# Pairing with a strand edge: a minibinder for a universal stress protein

An exposed β-strand poses a problem of both geometry and solvation. Its backbone offers hydrogen bonds only to a well-aligned partner, while nearby nonpolar side chains need covering without stranding polar groups away from water. The site studied here, on a nucleotide-binding UspA family universal stress protein from Niveibacterium, combined such a strand with neighboring helices and loops.

Target sequence: MKILLATDGSAASLAAIDALLRALSFFAAPPALTLVTVHNPVPMTFATRHIESSALDRYYSDEGRIALAPAASRLRAAGLSFDEQVLVGQPAETIVAYAVDRGCDWIWLGARGHSVLEKVLVGSVAARVVQLAHCPVMVAR

Starting binder, 63 residues: MFRKLLNLEIPEQVLEDFDVYGFFTDEEAEELIEEFKDDYDVEVEPSNNPKYPGMKFVIIRKK

Predicted starting complex, target first:
Amino acid sequence: MKILLATDGSAASLAAIDALLRALSFFAAPPALTLVTVHNPVPMTFATRHIESSALDRYYSDEGRIALAPAASRLRAAGLSFDEQVLVGQPAETIVAYAVDRGCDWIWLGARGHSVLEKVLVGSVAARVVQLAHCPVMVAR
Amino acid sequence: MFRKLLNLEIPEQVLEDFDVYGFFTDEEAEELIEEFKDDYDVEVEPSNNPKYPGMKFVIIRKK
């Protein structure tokens, strides 16, 4: 069983990781885990069009490491093996495309991201992933 | 205990913290209703997604 775990480092996304960890001993076999974060592309404007691609790559890598770190720390502390990936693109579309590429059986998300009001039950990224995905999507409450 | 999501076996403990969403065939959706209806709310709608025409959009939430 292959699970894609998407995180932006938000409390909601980490709740999904914690929920997985609470359920882990009930799995018949340890799931294969891929932990991803997706960064929107930096817009090419007058202010940014002169930036070298290597500088953008470092920026995305650094931002991705920050976003992945809390979830990765939790998974490592639990003794789990997993792959990590920083991706650049439109979040929901990129999550689904990567899940297809990796042959994932499930996509697991938190219901909300950093910028979603607490009264909103499902954030825009999760809502779009559930509409696009080829496989079942698990949304943590 | 496990719940059957088609070819996947899900620990019931996972379903305590997660809602399940997906696109399924008519036959698959009927199997999911029978598997989950007693303990879960199962919502089934025709797919509005052009990528999955003729399928059902299924939502499973704990009651």

All structures and changes in binding described here came from computation, not measurement. In the starting model, binder D19 and Y21 paired with the backbone of target V139 and V137, and binder F18 lay between that strand and a helix. A script chose the changes, and each variant was made from, and compared with, the best design so far. Changed positions always belong to the binder.

## 1. Position 8

The predicted verdict on L to V at position 8 was essentially unchanged binding. Leucine, on a binder strand, had rested against target D105 and W106. The shorter valine still reached W106 and traded D105 for target M1, suggesting that either aliphatic side chain could cover the tryptophan. The starting design was retained.

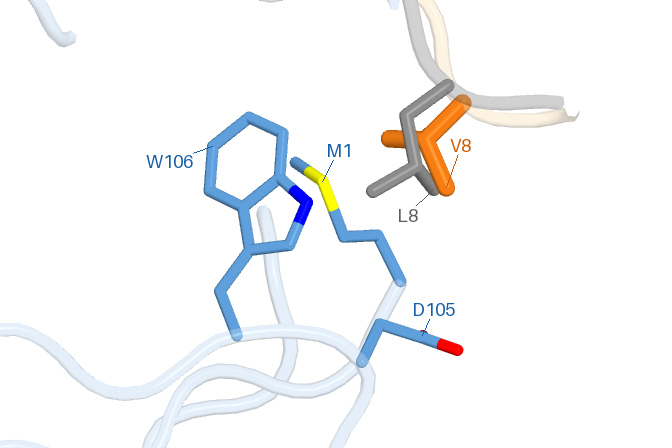
L to V at position 8 beside target M1, D105 and W106, with the old side chain gray, the new one orange and target residues blue. Only one of the repeated predictions is pictured each time, with dashes for its possible hydrogen bonds; a bond that most other predictions lack is treated as absent in the text.

## 2. Position 17

With D to G at position 17, predicted binding suffered. The aspartate, in the binder's first helix, had touched target A19 and formed a salt bridge with target R22. Glycine kept only the backbone hydrogen bond to target R141, and binder L15 lost its own bond to that residue. The missing charge pair and a looser backbone were both plausible causes. Aspartate stayed.

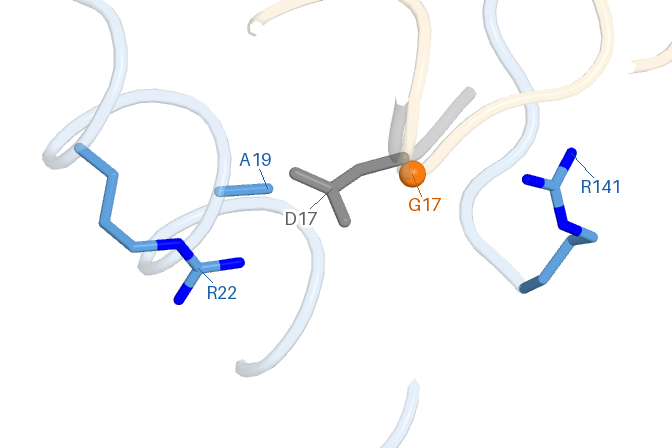
D to G at position 17, with target A19, R22 and R141.

## 3. Positions 13, 17 and 21

Q to I at position 13, D to Y at position 17 and Y to L at position 21 together brought a predicted decline. Isoleucine added target A23 to the existing contact with F26, and leucine preserved the strand pairing and nonpolar contacts of binder Y21. Tyrosine lay against target R22 but could not form a salt bridge. That loss echoed variant 2, though it was not isolated here. None was kept.

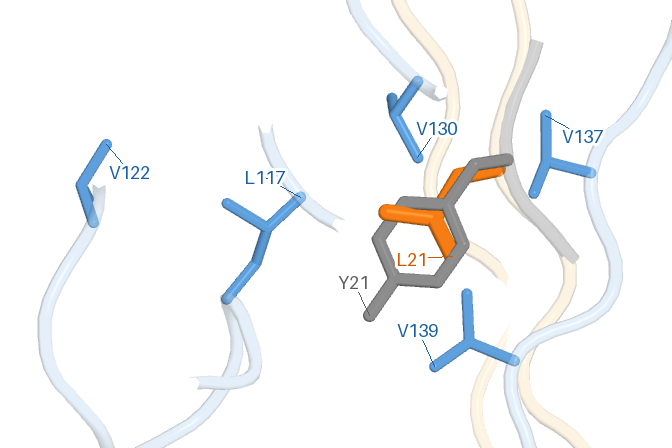
Y to L at position 21, with target L117, V122, V130, V137 and V139.

## 4. Positions 17, 19 and 24

D to F at position 17, D to W at position 19 and F to V at position 24 were predicted to weaken binding greatly. No reliable bound arrangement emerged. The aspartates had formed salt bridges with target R22 and R141, and the phenylalanine had covered target P136. Replacing both carboxylates with bulky rings may have been costly, but the blame could not be apportioned. The set was discarded.

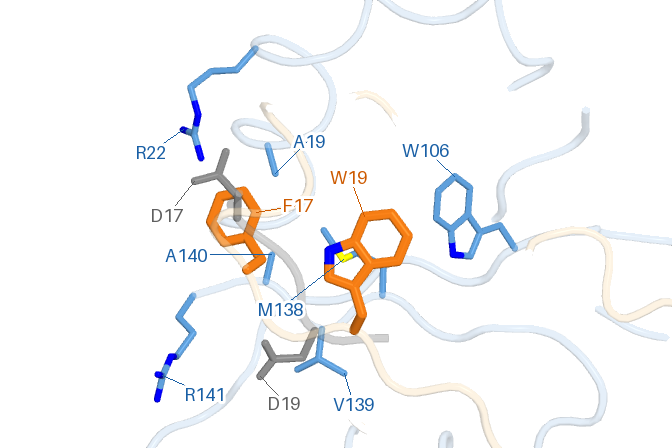
D to F at position 17 and D to W at position 19, with target A19, R22, W106 and M138 through R141.

## 5. Positions 10, 13 and 20

For I to F at position 10, Q to E at position 13 and V to A at position 20, the computed call was favorable. The new residues kept their predecessors' partners, target W106, F26 and M138 respectively. Binder L8 also reached target P136, and binder N49 gained a hydrogen bond to target Q131. An aromatic partner for tryptophan or less bulk beside methionine might have helped, but no change earned individual credit. All three were carried forward.

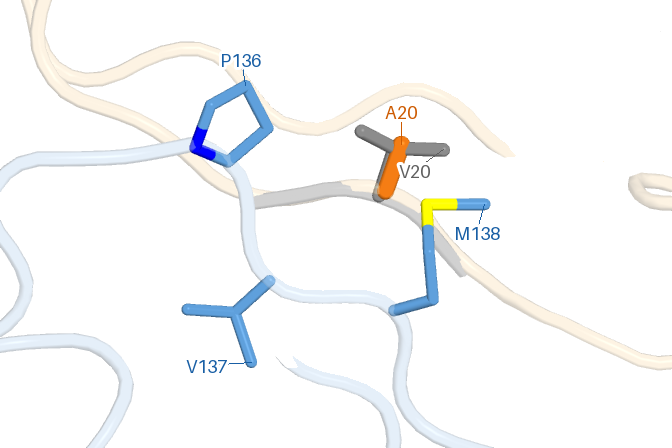
V to A at position 20, with target P136, V137 and M138.

## 6. Position 57

F to K at position 57 pushed predicted binding sharply downward. The phenylalanine, on a later binder strand, had rested on target V130; with lysine, the complex could not be modelled with confidence. A charged group would be a poor cover for valine, and the ring may also have supported the binder's own fold. Phenylalanine stayed.

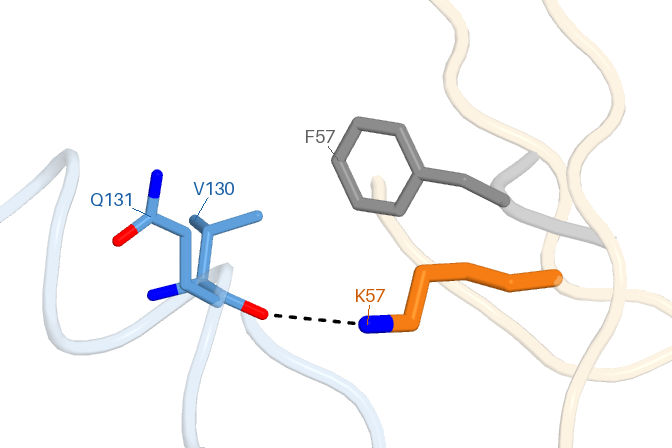
F to K at position 57, with target V130 and Q131.

## 7. Positions 15, 21 and 57

The verdict on L to V at position 15, Y to F at position 21 and F to N at position 57 was much weaker predicted binding. Again no dependable pose was found. Binder L15 had hydrogen-bonded through its backbone to target R141, while Y21 and F57 had shared target V130. A polar residue at 57 was a likely contributor, given variant 6, without clearing the other changes. All were dropped.

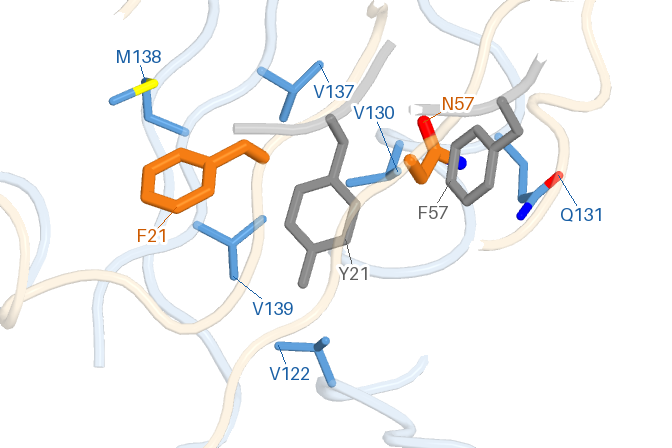
Y to F at position 21 and F to N at position 57, with target V122, V130, Q131 and V137 through V139.

## 8. Positions 11, 20 and 21

Under P to S at position 11, A to S at position 20 and Y to F at position 21, predicted binding suffered severely. The binder shifted on the target. Proline had nestled against target F26 and F27, whereas serine only grazed F26, and binder F10 left target W106. Positions 20 and 21 kept their partners. Losing proline's rigid, nonpolar ring could have loosened this flank, although that was not tested alone. Nothing was retained.

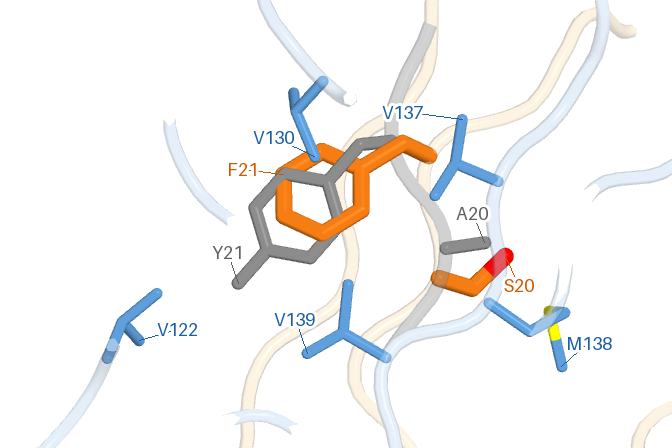
Y to F at position 21 and A to S at position 20, with target V122, V130 and V137 through V139.

## 9. Position 23

F to H at position 23 gave a predicted improvement over the best design so far. Phenylalanine, on the pairing strand, had simply leaned on target Q131. Histidine kept that contact and added hydrogen bonds to the backbone of target V130 and Q131. A polar ring apparently suited this helix end, where carbonyls often lack partners, even though binder N49 and K51 gave up hydrogen bonds nearby. Histidine was adopted.

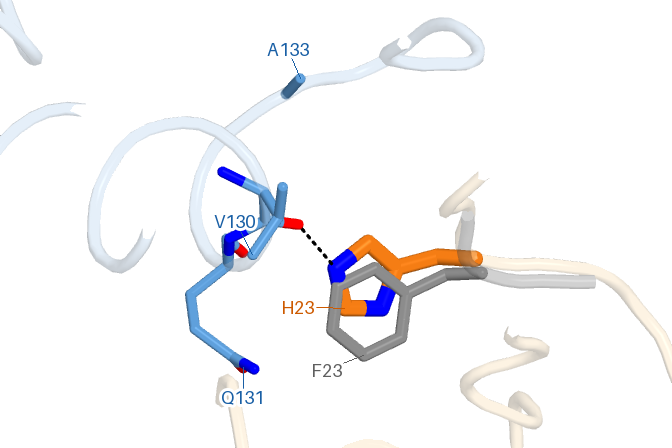
F to H at position 23, with target V130, Q131 and A133.

## 10. Position 6

L to G at position 6 was predicted to strengthen binding. Neither residue made a lasting contact with the target from this loop. Elsewhere, binder F57 gained target Q131, while binder L5 and L8 lost target W106 and D105, respectively. These contacts did not explain the gain; glycine may have eased a strained turn. The change was carried forward.

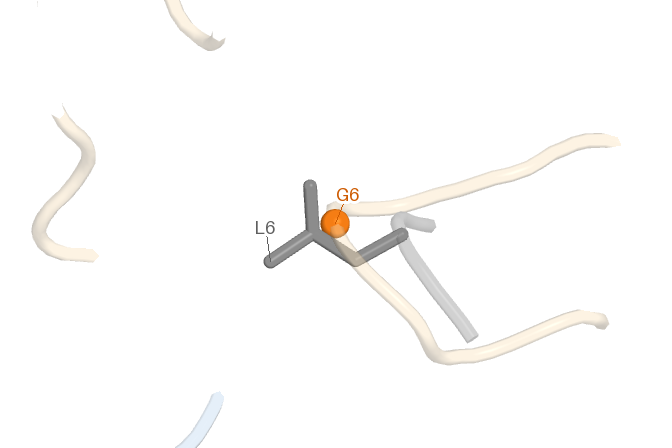
L to G at position 6, with no target residue close enough to be drawn.

## 11. Positions 9, 13 and 14

The computed call on E to K at position 9, E to N at position 13 and V to P at position 14 was unfavorable. Lysine gained a salt bridge to target D105, where glutamate had scarcely met the target. However, position 13 let go of target F26, and position 14 of target F27 and W108. Proline may have disrupted the binder's helix, and the new charge pair apparently could not compensate. The set was dropped.

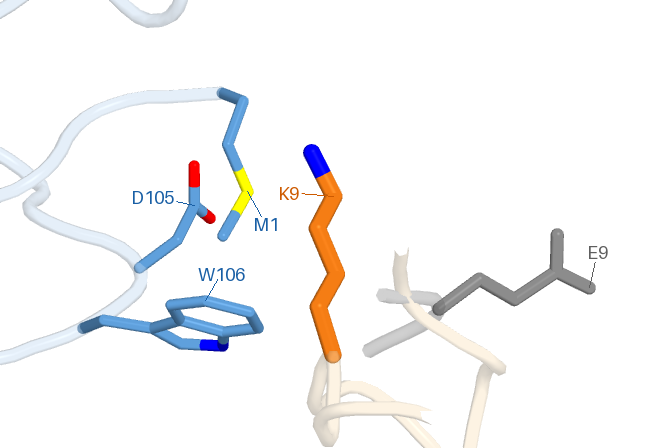
E to K at position 9, with the old binder laid onto the new pose beside target M1, D105 and W106.

## 12. Position 13

E to W at position 13 moved predicted binding downward. Tryptophan lay against target F26, as glutamate had, but binder F2 lost target A28 and binder V14 lost target F27. The large ring may have displaced its neighbors without reaching any new partner itself. Glutamate stayed.

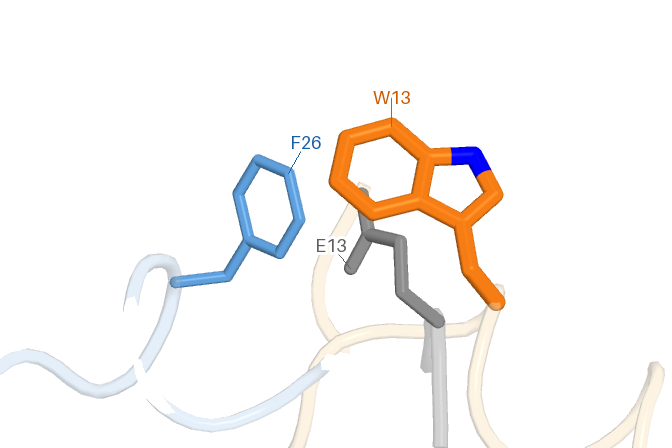
E to W at position 13, with target F26.

## 13. Position 2

The predicted verdict on F to W at position 2 was little change in binding. Phenylalanine had covered target F27 and A28 from the binder's first strand, while tryptophan merely brushed A28. Those peripheral contacts therefore seemed to matter little, or were offset elsewhere. The change was not kept.

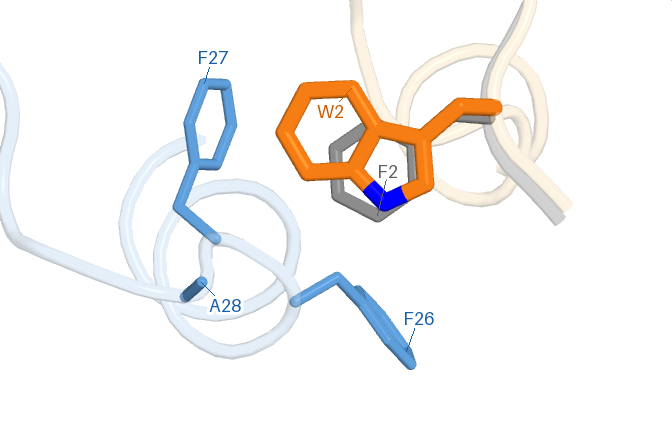
F to W at position 2, with target F26, F27 and A28.

## 14. Position 52

With Y to T at position 52, predicted binding was largely unaffected. Tyrosine had hydrogen-bonded from a binder loop to the backbone of target L132, A133 and H134. Threonine made no persistent contact, though binder N49 picked up the L132 backbone. Exposed hydrogen bonds often yield little because water can replace them, which may have applied here. Tyrosine remained.

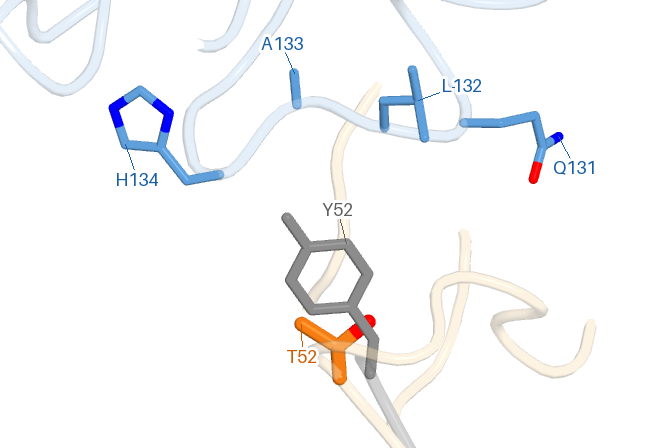
Y to T at position 52, with target Q131 through H134.

## 15. Position 20

A to L at position 20 produced a predicted decline from the best design so far. Both residues touched target M138, but with leucine, binder L8 lost target P136, a contact that had appeared when alanine came in. This suggested limited room between the paired strands and their neighbors, where extra bulk could push other groups aside. Alanine stayed.

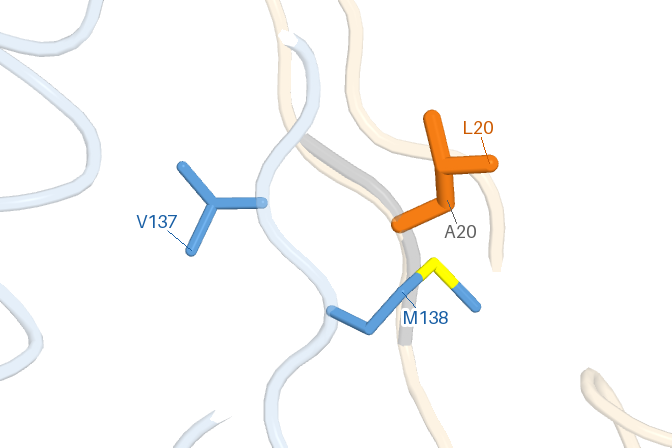
A to L at position 20, with target V137 and M138.

## 16. Positions 13, 18 and 20

E to D at position 13, F to V at position 18 and A to I at position 20 were predicted to weaken binding substantially. Valine kept the contacts with target M138 through R141 but no longer reached target A16, A19, L20 or W108, probably leaving a hydrophobic pocket underfilled. Aspartate only skimmed target F26, and isoleucine again put bulk against M138. Each could have contributed, and none was kept.

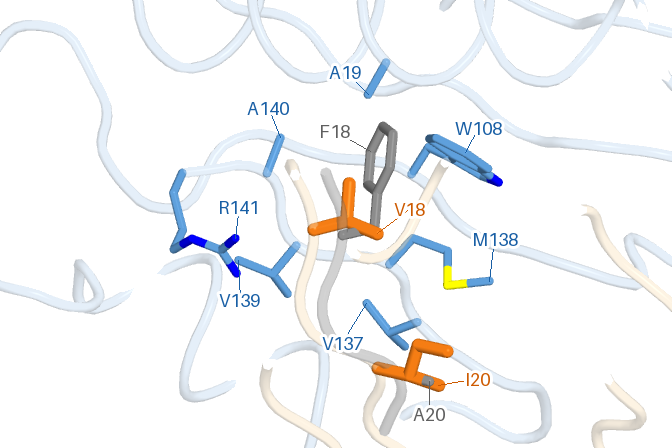
F to V at position 18 and A to I at position 20, with target A19, W108 and V137 through R141.

## 17. Position 8

For L to I at position 8, the computed call was neutral. Isoleucine gave up target M1 but still covered target W106 and P136. As in variant 1, the exact shape of the aliphatic group seemed unimportant. Leucine was retained.

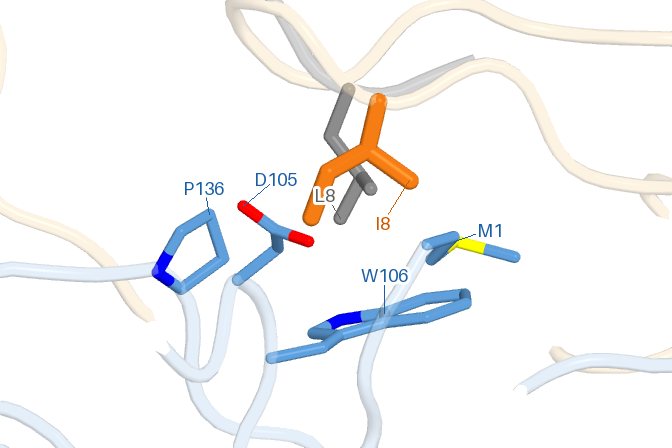
L to I at position 8, with target M1, D105, W106 and P136.

## 18. Positions 8, 49 and 62

L to V at position 8, N to D at position 49 and K to Q at position 62 left predicted binding about where it was. Valine still covered target W106 and P136. Aspartate lost asparagine's hydrogen bond to the target Q131 backbone, while binder K51 gained one to target L132, perhaps in compensation. Position 62 hardly reached target R141 in either form. None was adopted.

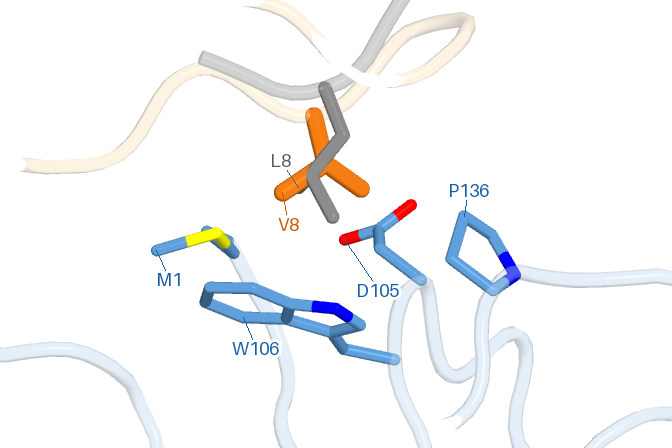
L to V at position 8, with target M1, D105, W106 and P136.

## What the predictions favor at this site

The best design overall was variant 10, which carried G6, F10, E13, A20 and H23. Its interface was modelled with confidence, and its predicted binding was far better than that of the starting design.

Final sequence: MFRKLGNLEFPEEVLEDFDAYGHFTDEEAEELIEEFKDDYDVEVEPSNNPKYPGMKFVIIRKK

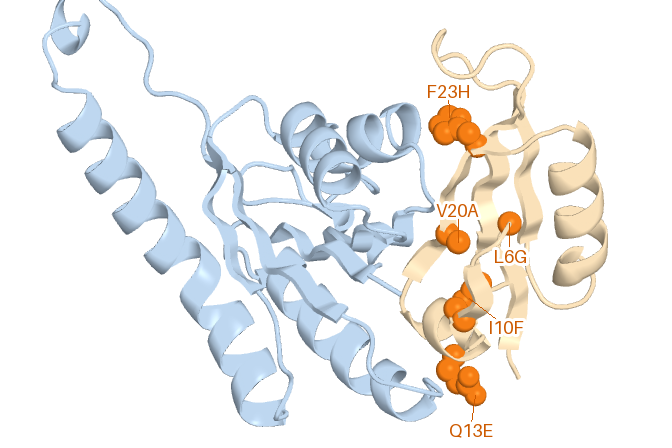
The final complex, with the target pale blue, the binder pale orange and side chains that differ from the start as orange spheres.

The predictions favored a binder whose positions 17 to 21 followed the backbone of target V137 to R141. Along that stretch, they favored aspartates at 17 and 19 facing target R22 and R141, a large hydrophobic ring at 18 and a small residue at 20, although 18 and 19 were never changed alone. Binder Y21 and F57 covered target V130, and histidine at 23 supplied hydrogen bonds to the adjacent backbone.

On the other flank, the preferred models kept binder F10, P11 and V14 against target W106, F26, F27 and W108, with glycine in the loop at 6. Positions 2, 8 and 52 tolerated the replacements tried. The predictions argued against removing the carboxylate at 17, adding bulk at 20, placing tryptophan at 13 or putting a polar side chain at 57.